The target was an acylphosphatase, a small enzyme that hydrolyses acyl phosphates.

Target sequence: MPQRIHVMVEGKVQGVFFRDTTRRKALELGICGWVRNVPTGEVEAYLEGSESAIDAMLAWLWEGPPHASVEDVRVISKEQGESEYASFDVVY

The site combined a helical surface (Glu51, Ile54, Asp55, Ala56, Leu58, Ala59, Trp62 and Glu63) with neighbouring strands (Gln3, Ile5, Glu71, Asp72 and Lys78). The binder was a 125-residue nanobody, numbered sequentially along its chain.

Starting sequence: QVQLVESGGGSVQAGGSLRLSCAASGRTDSIQNMAWFRQAPGKERENVAVITLLLGSTYYAESVKGRFTISRDNAKNTVYLQMNSLKPEDTAVYYCAAAKSYSTGLISESRVDYWGQGTQVTVSS

Predicted structure:
């Protein structure tokens, strides 16, 4: 069952290569969607993939890259459905 | 600010079954994983089962695979451990546990944010 998950990552998460490493991990897992920095300091991501890929991605987001300090990964929405994106990109 | 209450423990003959329940209350929206741990006399506490609350993925220790099943009731914030084909070495205090961070696989004690009081399971030969 394809999943579409929209999340907000909170903590010390900007300025630590979070977006670039998120993109690399998403591509490794076959996840499509996007990631961006939010002006208030969060990282926002939209993730499309299988249940197992999404599980792995969520676990990775809670850990974050070196020097990040993830305090929360808040689920904004969760839906099942066909992928809306063909790749995973950093957006601005 | 999350409370976990176990129930369903007791005594059973080898080969029998028990079902443990863990009811979560309070700020349960912050919990990402729930798990069962057990501690036998003279042994370290070990994680035997984990369920992810967002997607319902499950993970088990090798010693219980195929015999134990972790599940949840979405309507009641309750997690269960169905224990089948019980052996005397399954005798332990069983603890419900919850974590605020998300992970796959078994989790270490250091990642547990909330513990239940424990419930005794005794399997006699």
């Amino acid at each position: 069952m394809p999943q579409r998950i929209h999340v907000m990552v909170e903590g010390k998460v900007q300025g630590v290569f979070f977006r670039d490493t998120t993109r690399r991990k998403a591509l490794e897992l076959g996840i499509c969607g996007w990631v961006r920095n939010v002006p208030t300091g969060e990282v926002e991501a939209y993730l499309e993939g299988s249940e197992s890929a999404i599980d792995a991605m969520l676990a990775w987001l809670w850990e974050g890259p070196p020097h990040a300090s993830v305090e929360d990964v808040r689920v904004i929405s969760k839906e099942q459905g066909e992928s809306e994106y063909a790749s995973f990109d950093v957006v601005y | 600010q999350v409370q976990l209450v176990e129930s369903g423990g007791g005594s059973v003959q080898a080969g029998g079954s028990l079902r443990l329940s863990c009811a979560a209350s309070g700020r349960t929206d912050s919990i990402q994983n729930m798990a069962w741990f057990r501690q036998a006399p003279g042994k370290e506490r070990e994680n035997v089962a984990v369920i992810t609350l967002l997607l319902g993925s499950t993970y088990y220790a090798e010693s219980v695979k195929g015999r134990f099943t972790i599940s949840r009731d979405n309507a009641k914030n309750t997690v269960y451990l169905q224990m089948n084909s019980l052996k005397p070495e399954d005798t332990a205090v069983y603890y419900c546990a919850a974590a605020k961070s998300y992970s796959t696989g078994l989790i270490s004690e250091s990642r547990v944010d909330y513990w239940g009081q424990g419930t005794q399971v005794t399997v006699s030969s």

All structures and binding effects here were computed rather than measured, and could be mistaken. Each mutant was made from, and compared with, the parent sequence, meaning the best design up to that point.

Within the binder, the Tyr102Ser change in CDR3 greatly decreased predicted affinity. The tyrosine had hydrogen-bonded to target Asp55 and lain against Asp55, Leu58, Ala59 and Trp62; with serine, no reliable complex emerged. Serine has a hydroxyl too, but probably lacked the reach and surface to cover this stretch of helix.

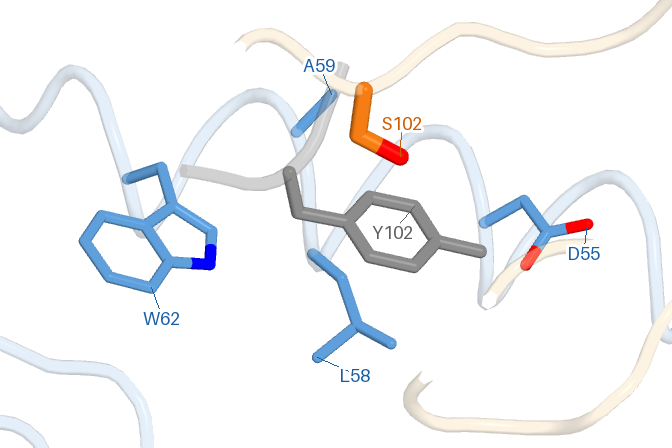
Tyr102Ser beside target Asp55, Leu58, Ala59 and Trp62, with the old side chain gray, the new one orange and target residues blue. Each close-up shows one of several predicted models, with close polar atoms joined by dashes; the text counts only contacts that most of the models share.

The CDR3 mutant Lys100Leu/Ser103Phe was predicted to bind far more weakly than its parent. Binder Lys100 had only grazed target Trp62, and Ser103 target Ala59, yet the mutant could not be placed with confidence. Such light contacts did not explain the loss, and neither substitution could be blamed individually.

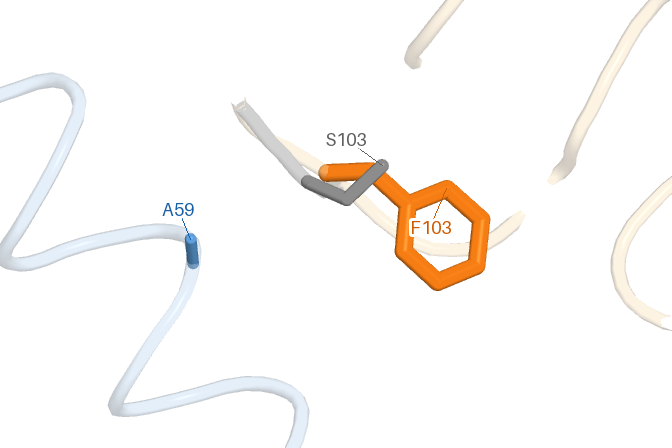
Ser103Phe near target Ala59, with the mutant laid onto the parent's pose.

With Leu55Phe/Lys100Arg installed, the nanobody was a superior binder in the model, and both substitutions entered the parent sequence. In CDR2, Phe55 kept the leucine's contacts with target Gln3, Glu51 and Ile54 and also reached Ile5 and Lys78, as a broader hydrophobic side chain might. Binder Arg100 formed a salt bridge with target Asp72 and a hydrogen bond to the Glu71 backbone, which suited its long reach and branched, positively charged tip. Elsewhere, binder Leu54 gained a backbone hydrogen bond to target Lys78, while binder Gln32 left target Trp62. Either substitution, or both, could have supplied the gain.

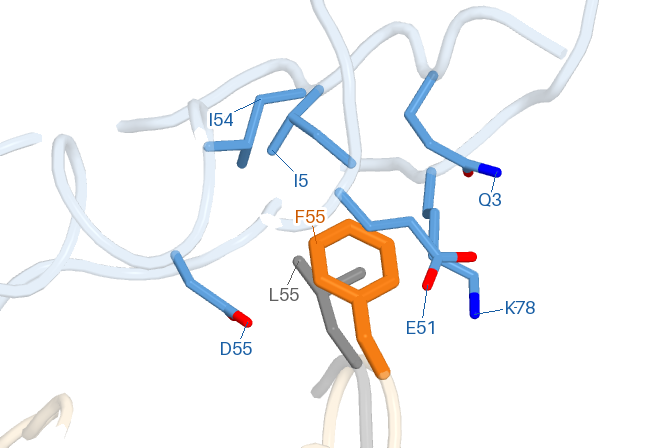
Leu55Phe among target Gln3, Ile5, Glu51, Ile54, Asp55 and Lys78.

Given Gln32Glu/Thr104Pro, the model expected sharply diminished binding and found no dependable pose. Binder Gln32, in CDR1, had brushed target Val73, and Thr104, in CDR3, had rested on target Asp55. Glutamate may have been repelled by the acidic site, or proline may have distorted the loop; their effects could not be separated.

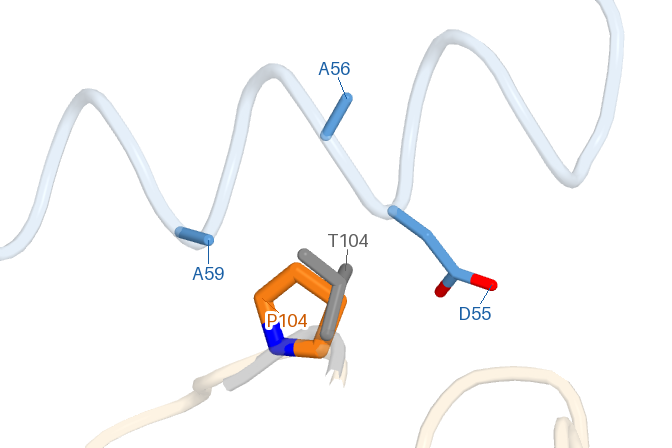
Thr104Pro near target Asp55, Ala56 and Ala59, with the mutant laid onto the parent's pose.

The Ser101Gln change in CDR3 increased the binder's predicted affinity and was carried forward. Like serine, glutamine lay against target Trp62, although binder Tyr102 lost its own contact there. Binder Gln32 gained a hydrogen bond to the backbone of target Val73, and binder Arg111 a salt bridge with target Glu63. The longer polar side chain may therefore have helped partly by resettling the loops.

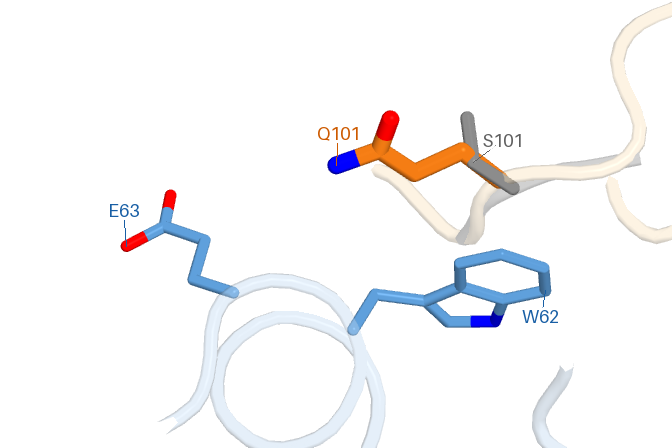
Ser101Gln beside target Trp62 and Glu63.

The binder with Phe55Trp was computed to be much weaker than the parent sequence. Tryptophan added a hydrogen bond to target Asp55 but gave up the contact with Ile5. Binder Ser57 also lost its hydrogen bond to target Asp55, Tyr102 its contact with target Ala59, and Arg111 its salt bridge with target Glu63. The larger ring was probably too bulky, displacing the rest of the interface.

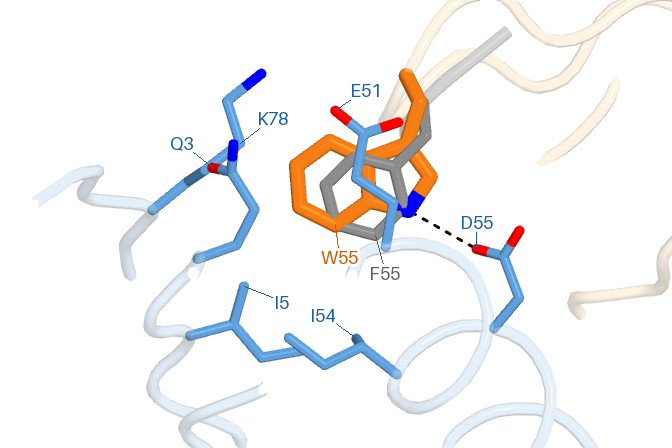
Phe55Trp among target Gln3, Ile5, Glu51, Ile54, Asp55 and Lys78.

With Gln32Asn installed, the nanobody was predicted to be a better binder, and it became the parent sequence. The shorter amide gave up the hydrogen bond to the target Val73 backbone and merely skimmed Trp62. Binder Leu54 lost its contact with target Val75 and its backbone hydrogen bond to Lys78, while binder Tyr102 returned to target Trp62. That recovered packing may have mattered, but the contacts alone did not account for the gain.

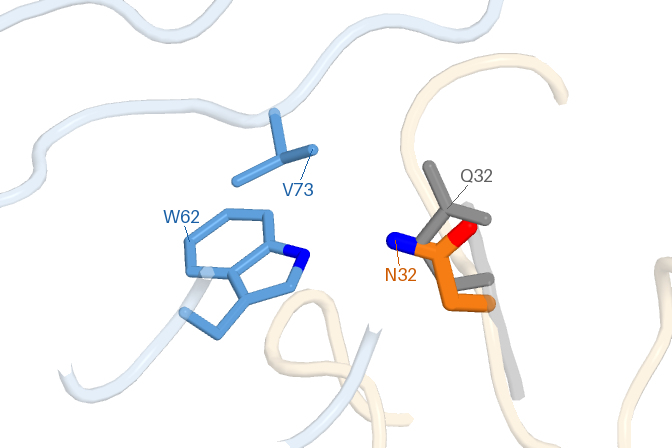
Gln32Asn near target Trp62 and Val73.

For Leu54His in CDR2, the model expected greatly reduced binding. Leucine had packed against target Lys78, whereas histidine leaned on Val75 and made a backbone hydrogen bond to Lys78; binder Phe55 also gained contact with target Asp55. Nothing here clearly explained the loss, though a rigid ring may have fitted less comfortably than leucine.

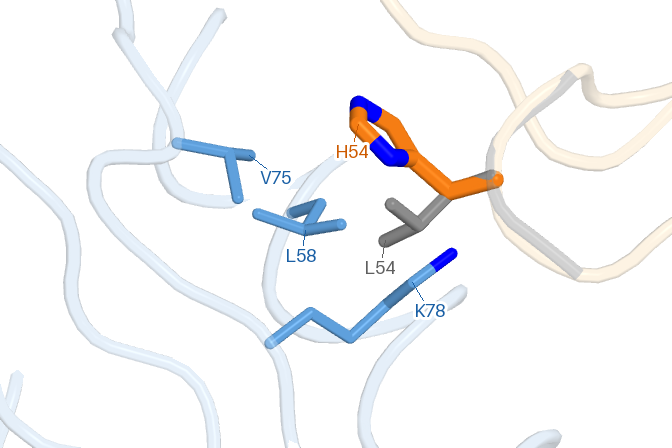
Leu54His beside target Leu58, Val75 and Lys78.

Within the binder's CDR2, Thr52Ala left predicted affinity essentially unaltered and was not kept. Threonine had been at the edge of contact with target Asp55, and alanine made no lasting contact, so the hydroxyl apparently contributed little.

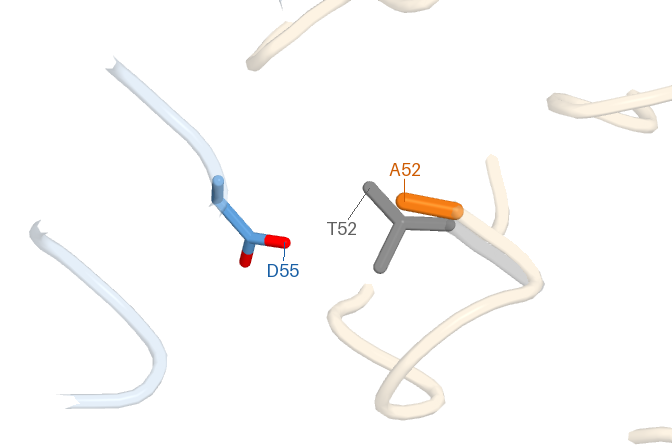
Thr52Ala near target Asp55.

The binder with Ser103Phe alone was modelled as stronger than its parent, and the substitution was retained. Serine had grazed target Ala59, while phenylalanine had no consistent target contact, so any benefit was presumably indirect, perhaps through the shape of CDR3. This cast suspicion on Lys100Leu in the earlier double mutant, although the parent sequence had since changed.

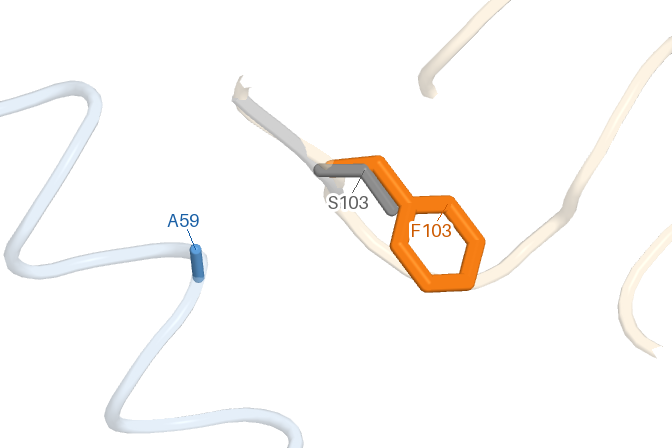
Ser103Phe near target Ala59.

With Phe55Asp installed, the nanobody was a far inferior binder by prediction, with no credible pose. The ring that had covered target Gln3, Ile5, Glu51, Ile54 and Lys78 gave way to a small carboxylate. This probably both removed hydrophobic packing and brought negative charge close to target Glu51 and Asp55.

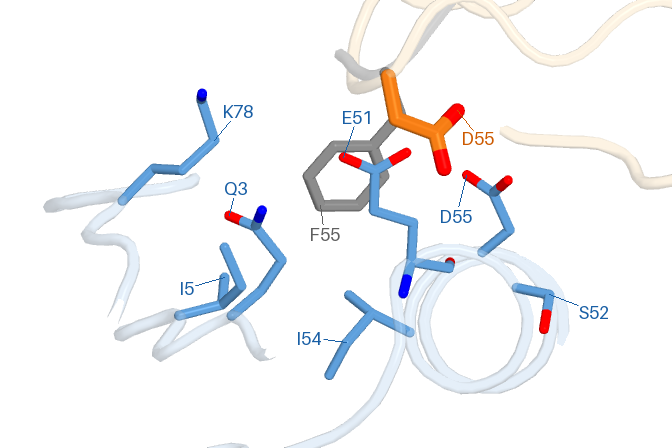
Phe55Asp among target Gln3, Ile5, Glu51, Ser52, Ile54, Asp55 and Lys78, with the mutant laid onto the parent's pose.

Given Arg111Lys in CDR3, the model expected about the same binding, and the parent sequence kept arginine. Lysine preserved the charge but not the salt bridge with target Glu63, making no persistent contact. That particular ion pair thus seemed dispensable.

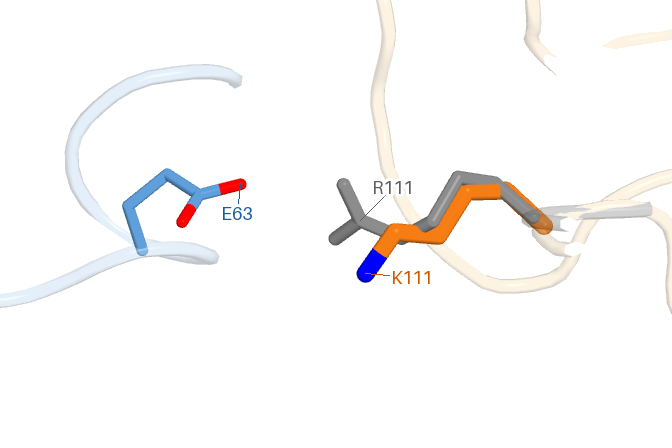
Arg111Lys near target Glu63.

The Phe55Lys change greatly lowered the binder's predicted affinity, and the model could not settle on a complex. A positive charge might have complemented target Glu51 and Asp55, but it came at the cost of the ring's packing, including that against Ile5 and Ile54. Since both charges fared badly, this spot appeared to need a hydrophobic occupant.

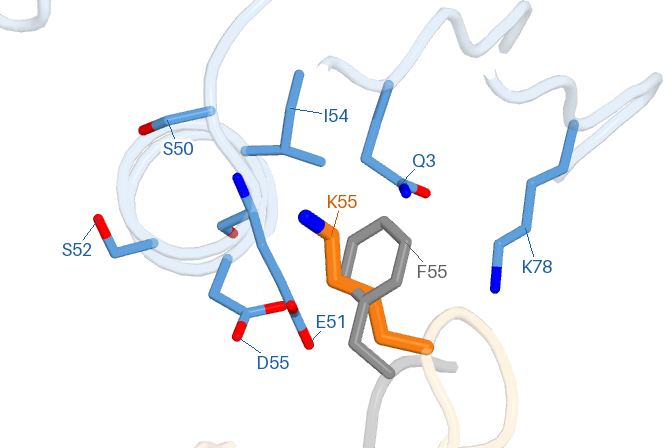
Phe55Lys among target Gln3, Ser50, Glu51, Ser52, Ile54, Asp55 and Lys78, with the mutant laid onto the parent's pose.

The binder with Leu54Trp was predicted to be far weaker than the parent sequence. Tryptophan kept leucine's contact with target Lys78 and added Val75, and binder Phe55 again gained contact with target Asp55. As with histidine, the contacts gave no clear cause, but both results suggested that an aromatic ring here nudged CDR2 into a poorer fit.

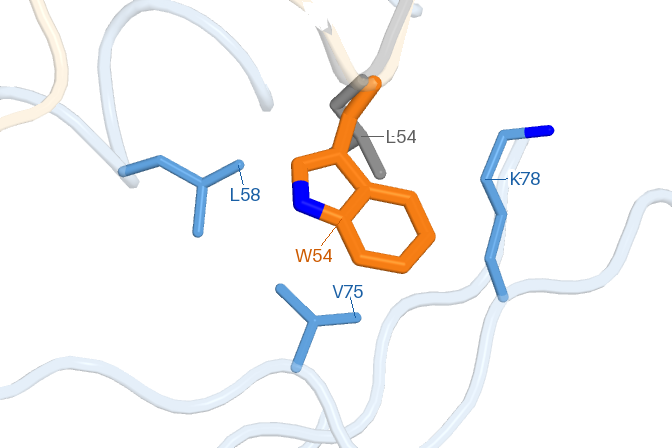
Leu54Trp beside target Leu58, Val75 and Lys78.

With Asn32Ser installed, the nanobody was a roughly equivalent binder in the model, so asparagine stayed. Both side chains only skimmed target Trp62, and a new contact between binder Arg100 and that tryptophan brought no evident benefit. Either small polar residue seemed to serve.

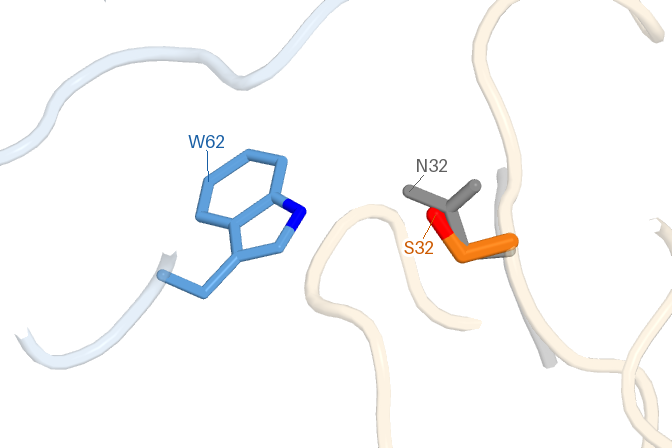
Asn32Ser near target Trp62.

For Arg100Asn/Tyr102His, the model expected severely diminished binding. Binder Asn100 lost the salt bridge with target Asp72 and the hydrogen bond to the Glu71 backbone, only brushing Trp62. Binder His102 kept the tyrosine's hydrogen bond to target Asp55 and all its packing partners. The contacts pointed toward the lost arginine, but the smaller ring could have contributed too.

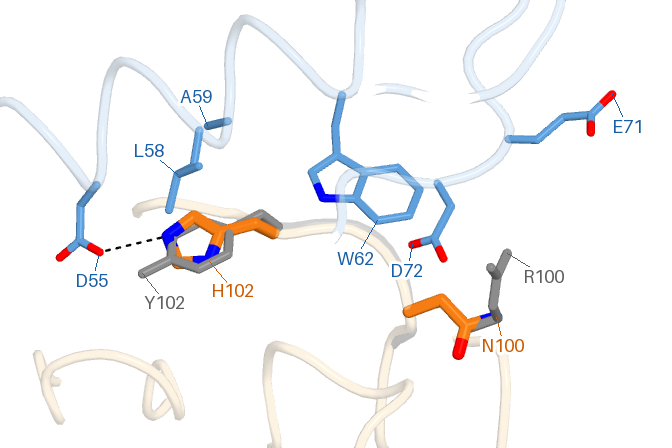
Arg100Asn/Tyr102His beside target Asp55, Leu58, Ala59, Trp62, Glu71 and Asp72.

Within the binder, Tyr102Phe decreased predicted affinity, though less severely than serine had, and was not kept. Phenylalanine still lay against target Asp55, Leu58, Ala59 and Trp62 but could not hydrogen-bond to Asp55. Together, the two substitutions suggested that the ring did much of the work and that its hydroxyl added to it.

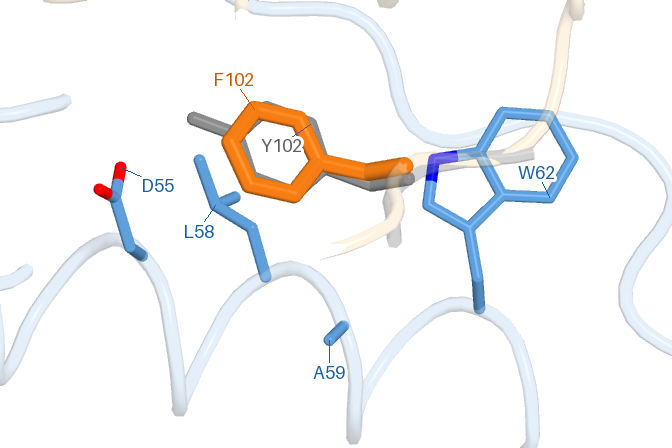
Tyr102Phe beside target Asp55, Leu58, Ala59 and Trp62.

The best design carried Gln32Asn/Leu55Phe/Lys100Arg/Ser101Gln/Ser103Phe. It was predicted to bind far better than the starting nanobody, through a confidently modelled interface.

Final sequence: QVQLVESGGGSVQAGGSLRLSCAASGRTDSINNMAWFRQAPGKERENVAVITLLFGSTYYAESVKGRFTISRDNAKNTVYLQMNSLKPEDTAVYYCAAARQYFTGLISESRVDYWGQGTQVTVSS

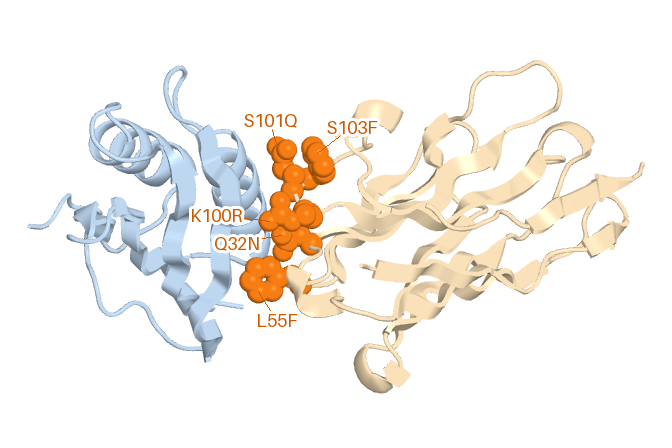
The whole final complex, with the target pale blue, the binder pale orange and side chains that differ from the start as orange spheres.

Overall, the predictions favored an interface built on two aromatic binder residues: phenylalanine at 55, against target Ile5, Ile54 and their neighbours, and tyrosine at 102, lying along the helix and hydrogen-bonding to target Asp55. Binder Ser57 and Thr104 also met that aspartate. Around this core, the model favored leucine at binder position 54 against target Lys78, and glutamine at 101, which in the final complex packed against target Trp62 and hydrogen-bonded to Glu63. Arginine at binder position 100 suited target Glu71 and Asp72, although it was never tested alone. Away from the main contacts, a small polar residue at binder position 32 and phenylalanine at 103 were preferred, while 52 and 111 tolerated the modest substitutions tried.

The predictions argued against charge or tryptophan at binder position 55, histidine or tryptophan at 54, and removing either the ring or the hydroxyl at 102. Bulkier side chains that added contacts did not reliably improve predicted binding; they also had to leave their neighbours well seated.